The target is a toxin from the Rhizobium/Agrobacterium group: MNFWKKCIANMSGEAKGYKLAPRARRDLAEIWRYTFETWSLAQADAYYGDIISTVQAIASGRKRGKPIDQIHQGYLTCSCGSHWIVYRQRGAQVVIIRILHQRMNLSRHL

The starting design is an 86-residue minibinder: SPQEEDLAELIEVLAALKKEAAVMTYDDQNLYNMARRVGAVIRGAQELEDNAESESLRVPSRALKGEAKSFMRYVFREFYKADANQ

Here is the predicted structure of the unmutated complex.
């Protein structure tokens, strides 16, 4: 894949079959900032990359999370590092609802 | 000196990043591109502070680090504001 095609794919979540809901976008930004402030620039970028790779795997069908219908009908969770990626399927698109630290109570934050 | 030249360069880079941030759209891609570059300035200023050969270098390196950290907070604040208006 030449460089500009890789650049364009990285610029658009829709090309990869997923979308971050507004709260998930904020969650991810807060995670990056916290990781930078607590650990390092390199660790913030690496963890951000891990989260995005997990989201991409969900969107491509390489990963499927566990349903949490008992908390919120139609939502699934998949782990990445210390966080739950909370999402739902909307037709062909995966919508990332939240990215929550695993110590958080899902029922209180969904 | 090499340390003084590095400090001057980081100061210029931060000034350029501030100009860019004033006109950029705060979407996800632009946020993280900006945040990484500001983070690099913070790291560079920290390294200069830690390795400074004199107070005349250490003091302004520490000041630059503080300014860049404040600017990082500003960048994320702008992103949150843009996100809240959706």
């Amino acid at each position: 894949m030449n460089f500009w095609k890789k650049c364009i794919a990285n610029m658009s979540g829709e090309a990869k079959g997923y979308k971050l809901a507004p709260r998930a976008r904020r969650d991810l930004a807060e995670i990056w900032r916290y990781t930078f402030e607590t650990w390092s620039l390199a660790q913030a970028d690496a963890y951000y990359g891990d989260i995005i790779s997990t989201v991409q795997a969900i969107a491509s069908g390489r990963k499927r999370g566990k349903p949490i219908d008992q908390i919120h009908q139609g939502y699934l969770t998949c782990s990445c590092g210390s966080h739950w990626i909370v999402y739902r399927q909307r037709g062909a698109q995966v919508v990332i609802i939240r990215i929550l630290h695993q110590r958080m109570n899902l029922s209180r934050h969904l | 000196s090499p340390q003084e030249e590095d400090l001057a360069e980081l100061i210029e880079v931060l000034a350029a990043l501030k100009k860019e941030a004033a006109v950029m759209t705060y979407d996800d891609q632009n946020l993280y591109n900006m945040a990484r570059r500001v983070g690099a300035v913070i790291r560079g200023a920290q390294e200069l502070e830690d390795n400074a050969e004199s107070e005349s270098l250490r003091v302004p390196s520490r000041a630059l680090k503080g300014e860049a950290k404040s600017f990082m907070r500003y960048v994320f604040r702008e992103f949150y504001k843009a996100d809240a208006n959706q």

The site is mostly helical. On the target, A29, W32, F36 and Y48 offer nonpolar surface amid the charged R25, R26, E30, R33 and D45, and the binder meets them with its second and third helices. Every structure and outcome here is computed, not measured.

Does Y80→D, in the binder's third helix, strengthen its hold on the target? No, predicted binding gets far weaker. The tyrosine lies against the target's R26 and E30, whereas the aspartate variant cannot be placed reliably. Losing the ring and bringing an acid near that glutamate could both hurt. The starting design remains the current lead.

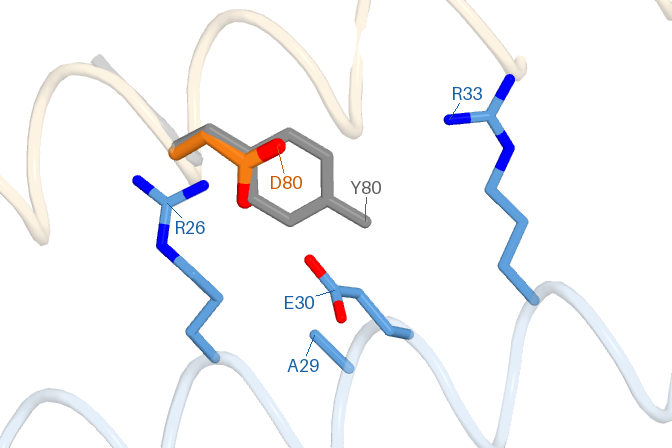
Y80→D is laid onto the earlier pose, with the old side chain gray, the new one orange, and target R26, A29, E30 and R33 blue. The close-ups each come from a single predicted structure, whose polar contacts are dashed; some don't hold up in repeat predictions, and the text doesn't count them.

Is F79→Y, next door, an improvement? No, predicted binding is about the same. Either ring rests on the target's A29, so the hydroxyl seems to add little, although binder R36 picks up contact with target L41. The current lead keeps its phenylalanine.

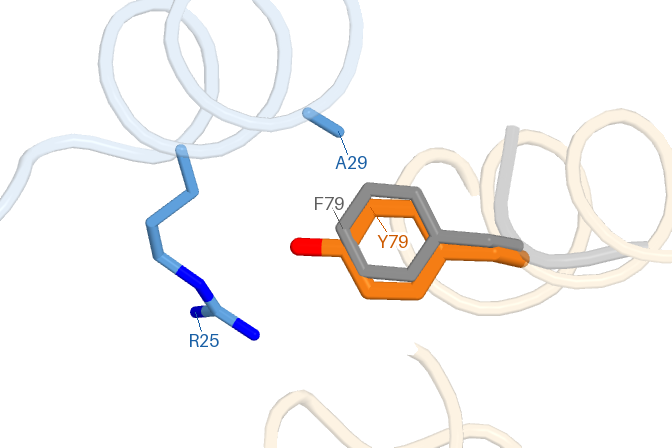
F79→Y is shown with target R25 and A29.

What does R43→E, in the second helix, do to binding? It greatly enhances it, by prediction. The arginine has no stable partner, but glutamate nestles against the target's F36 and L41 and hydrogen-bonds to the latter's backbone. A carboxylate can accept a bond from a backbone NH, which arginine's side chain cannot, and this may anchor the helix.

The binder also shifts. Its L31 reaches target A29, its F79 reaches target R25, and its Y32 trades contact with target A29 for a hydrogen bond to target D45. This variant becomes the current lead.

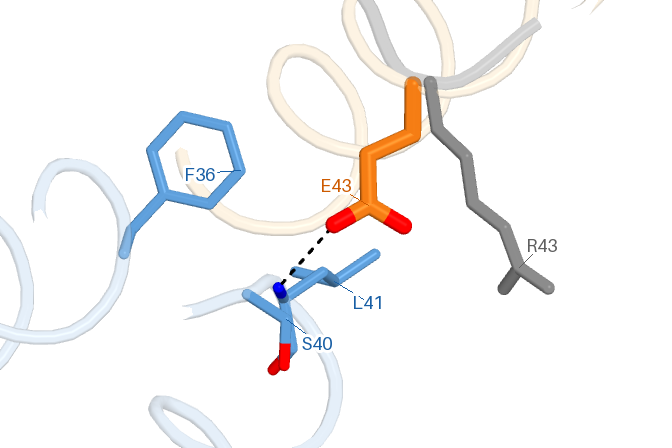
R43→E is shown with target F36, S40 and L41.

Does Y32→W, also in the second helix, tighten the grip? No, modelled binding gets weaker. The tyrosine sits against the target's W32 and Y48 and hydrogen-bonds to its D45. Tryptophan, bulkier and without a hydroxyl, keeps only Y48 of these and touches target M11 instead. The binder's L31 and F79 also lose their new contacts, and the mutation is dropped.

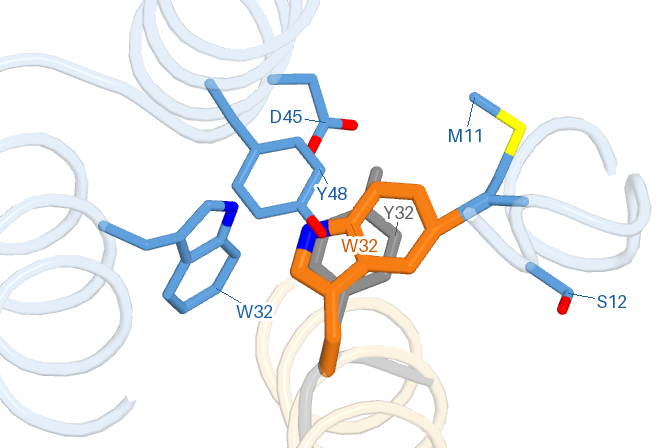
Y32→W appears with target M11, W32, D45 and Y48, the old binder laid onto the new pose.

Does F76→D improve binding? No, it is a large predicted regression. From the third helix, the phenylalanine covers the target's A29, W32 and R33; with aspartate, no dependable arrangement emerges. A small charged group probably cannot replace a ring on this surface, even with an arginine nearby.

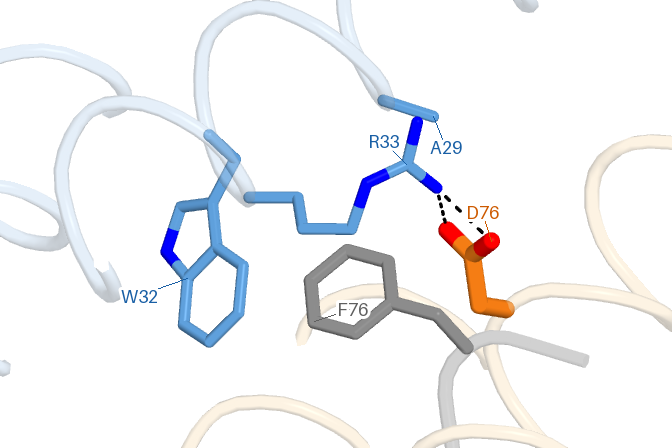
F76→D is shown with target A29, W32 and R33.

What follows from shortening the acid with E43→D? Predicted binding is reduced. Aspartate only grazes the target's F36 and L41 and misses the backbone hydrogen bond, while binder Y32 swings from target D45 back to target A29. The charge is unchanged, which suggests that reach matters.

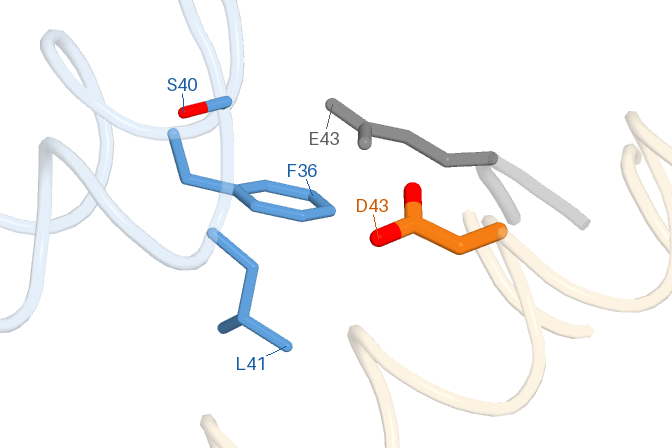
E43→D is shown with target F36, S40 and L41.

Do D28→F and A35→Y together strengthen the hold? No, computed binding gets far weaker. In the current lead's second helix, D28 lies against target R25 and A35 against target W32. With both enlarged, the binder's placement becomes uncertain. Crowding the tryptophan or removing an acid beside the arginine could be responsible, but this step cannot separate the two.

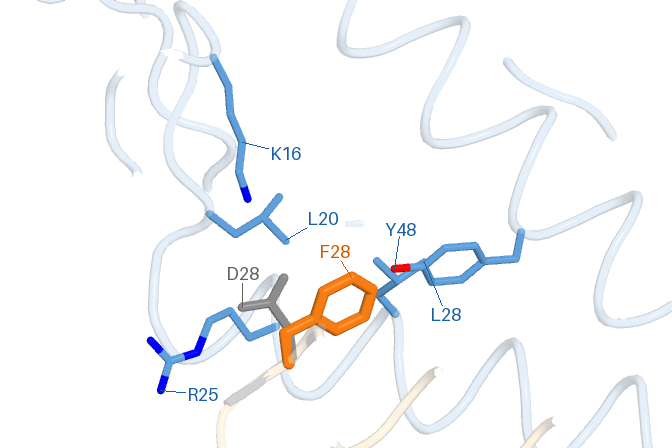
D28→F is laid onto the earlier pose beside target L20, R25, L28 and Y48.

Is the pair F76→R and F79→W an improvement? No, the prediction is a large regression. Arginine gives up the phenylalanine's contacts with target A29 and W32, and although it forms a salt bridge to target E37, it sits close to the like charge of target R33. In the shifted complex, the new tryptophan leaves the target's R25 and lies on its A29, W32 and Y48. Repulsion and lost packing are plausible costs, though neither mutation can be blamed alone.

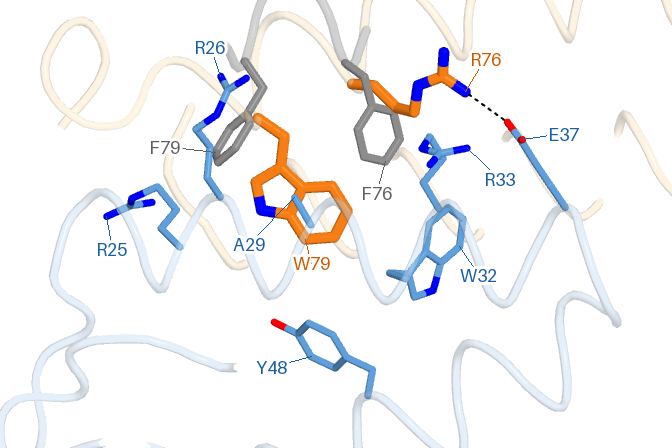
F76→R and F79→W are shown with target R25, A29, W32, R33, E37 and Y48.

How does E43→L affect binding? It sharply reduces it in the prediction. Leucine still touches the target's L41, but loses target F36, and its side chain cannot hydrogen-bond. Hydrophobic neighbours apparently do not make this a place for a purely hydrophobic residue.

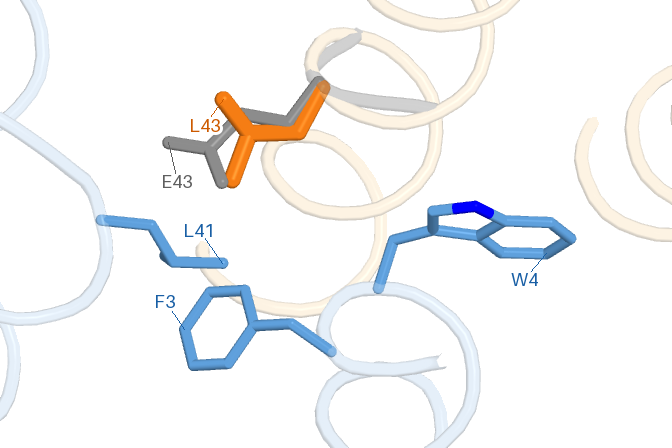
E43→L appears with target F3, W4 and L41, the old binder laid onto the new pose.

Does E43→Q give a firmer hold? No, predicted binding weakens. Glutamine matches glutamate's length, yet merely brushes target L41, without the backbone bond or the contact with target F36. This suggests that the charged carboxylate, a stronger hydrogen-bond acceptor than an amide, matters alongside reach.

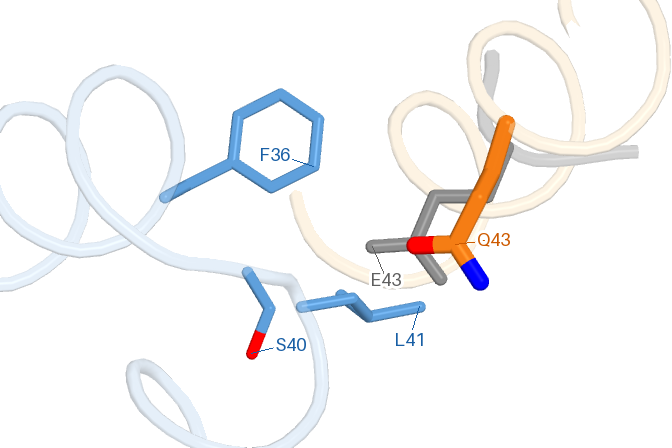
E43→Q is shown with target F36, S40 and L41.

Does F79→D improve on the current lead? No, modelled binding is far worse. The ring lies across the target's R25 and A29, whereas aspartate finds no lasting contact and the binder shifts. Since tyrosine is tolerated here in the starting design, ring packing seems more useful than a charge opposite to the arginine's.

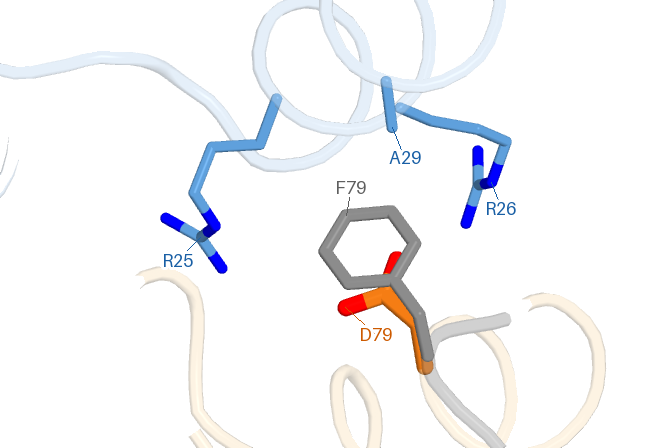
F79→D is shown with target R25, R26 and A29.

What is the consequence of E43→M? Expected binding is greatly reduced. Methionine touches the target's F3, W4 and L41, and binder D6 also meets that tryptophan. As with leucine, however, the backbone bond and the contact with target F36 are gone, and the new packing does not appear to compensate.

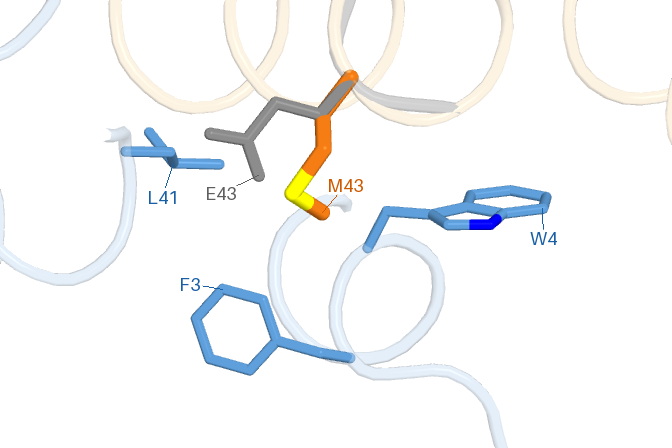
E43→M appears with target F3, W4 and L41, the old binder laid onto the new pose.

Does E43→S strengthen binding? No, it is predicted to weaken it. Serine can form hydrogen bonds, but is probably too short to make glutamate's, and it only skims the target's F36 and L41. The current lead keeps E43.

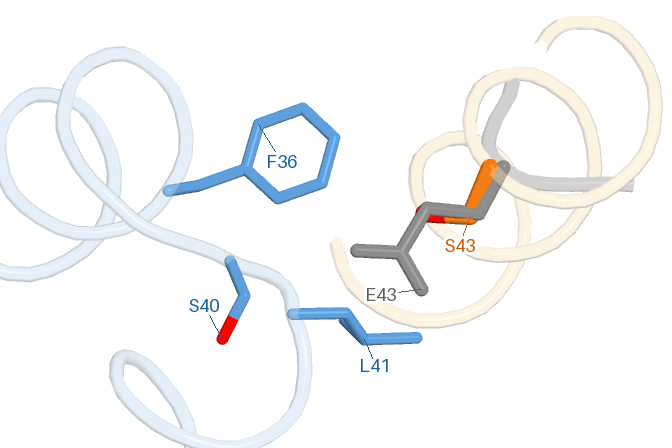
E43→S is shown with target F36, S40 and L41.

Is Y32→R an improvement? No, it is a large computed regression. Arginine retains the target's Y48 but loses its W32 and, despite the opposite charge, forms no salt bridge with its D45. The binder's L31, F79 and Y80 lose packing too. Taken with the tryptophan result, this suggests that tyrosine's particular shape and hydroxyl help seat the interface.

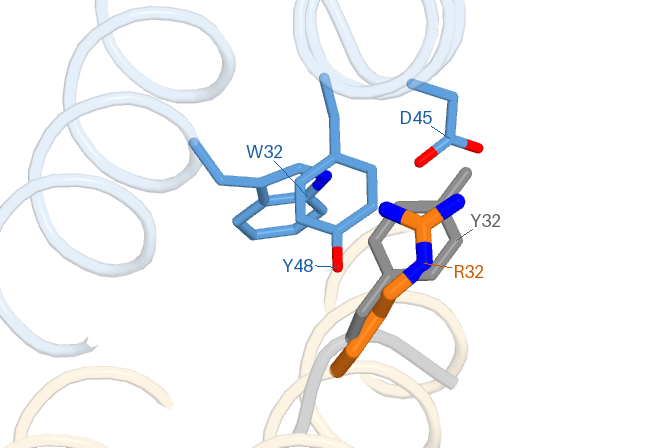
Y32→R is shown with target W32, D45 and Y48.

What does F76→E mean for binding? A steep predicted reduction. The ring that covers target A29, W32 and R33 is gone, and the complex can no longer be modelled with confidence. The longer acid fares much as aspartate does, pointing to a need for nonpolar bulk.

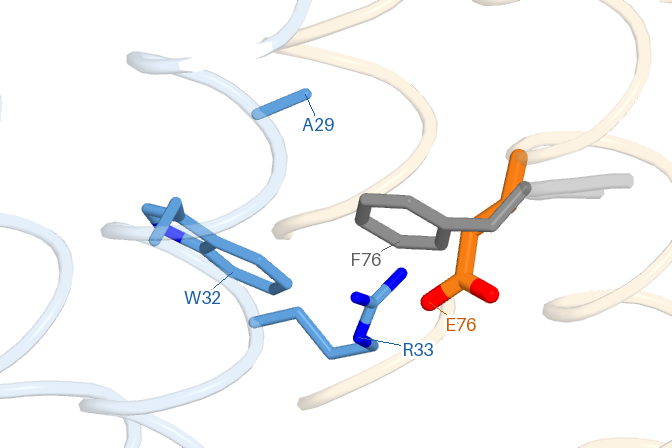
F76→E is shown with target A29, W32 and R33.

Do L31→F and R73→D together strengthen the binder's hold? Yes, predicted binding gets stronger. In the second helix, phenylalanine rests on target A29 as leucine does. In the third, an arginine that hardly meets target R33 gives way to an aspartate that forms a salt bridge with it. Charge pairing and a broader nonpolar face may each help, but their shares are unknown.

Elsewhere, binder Y32 exchanges its bond to target D45 for packing and a backbone bond at target A29, binder R36 gains target L41, and binder Y80 loses target E30. Both mutations join E43 in the current lead.

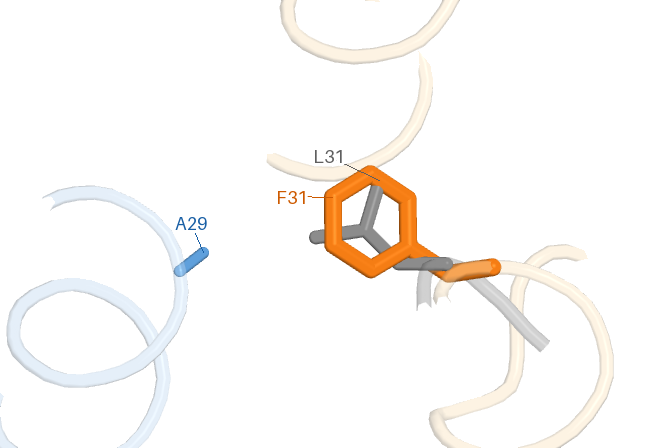
L31→F is shown with target A29.

What is the effect of D83→I, near the end of the third helix? Predicted binding is enhanced. Aspartate touches the target's P22 and forms a salt bridge with its R26. Isoleucine gives up that bridge and fits against target P22, R25 and R26, while binder F79 leaves R25. Proline and the hydrocarbon stems of arginines offer nonpolar surface, and covering it may be worth more than the ion pair. The mutation is kept.

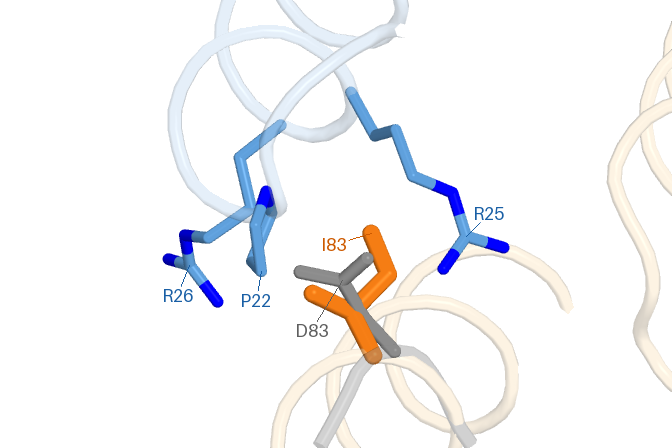
D83→I is shown with target P22, R25 and R26.

The best design overall carries L31→F, R43→E, R73→D and D83→I. Its interface is modelled with confidence, and it is predicted to bind far better than the start: SPQEEDLAELIEVLAALKKEAAVMTYDDQNFYNMARRVGAVIEGAQELEDNAESESLRVPSRALKGEAKSFMDYVFREFYKAIANQ

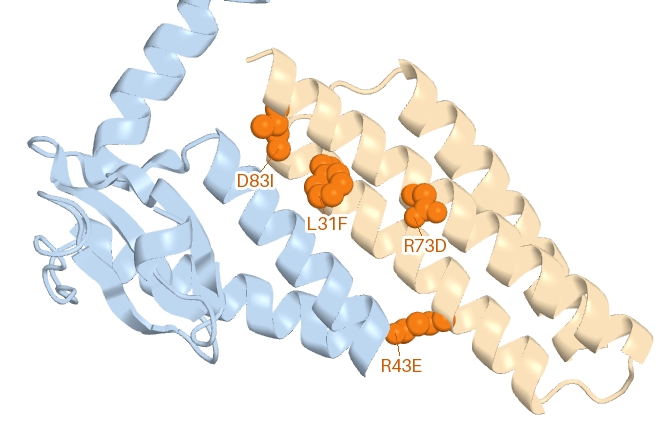
The final complex shows the target in pale blue and the binder in pale orange, with side chains that differ from the start as orange spheres.

What, then, does this target want? The predictions favor an aromatic centre on the binder: Y32 against the target's W32 and Y48, F76 across its A29, W32 and R33, phenylalanine or tyrosine at 79 on its A29, and Y80 on its R26. At binder position 43 they favor glutamate, which seems to have both the reach and the charge to engage the backbone of target L41. They also favor isoleucine at 83 against target P22, R25 and R26, and, taken as a pair, binder F31 on target A29 with binder D73 opposite target R33.

They disfavor replacing the central rings with charged residues, putting tryptophan at binder position 32, placing bulky rings at 28 and 35 together, and making residue 43 shorter, neutral or positive.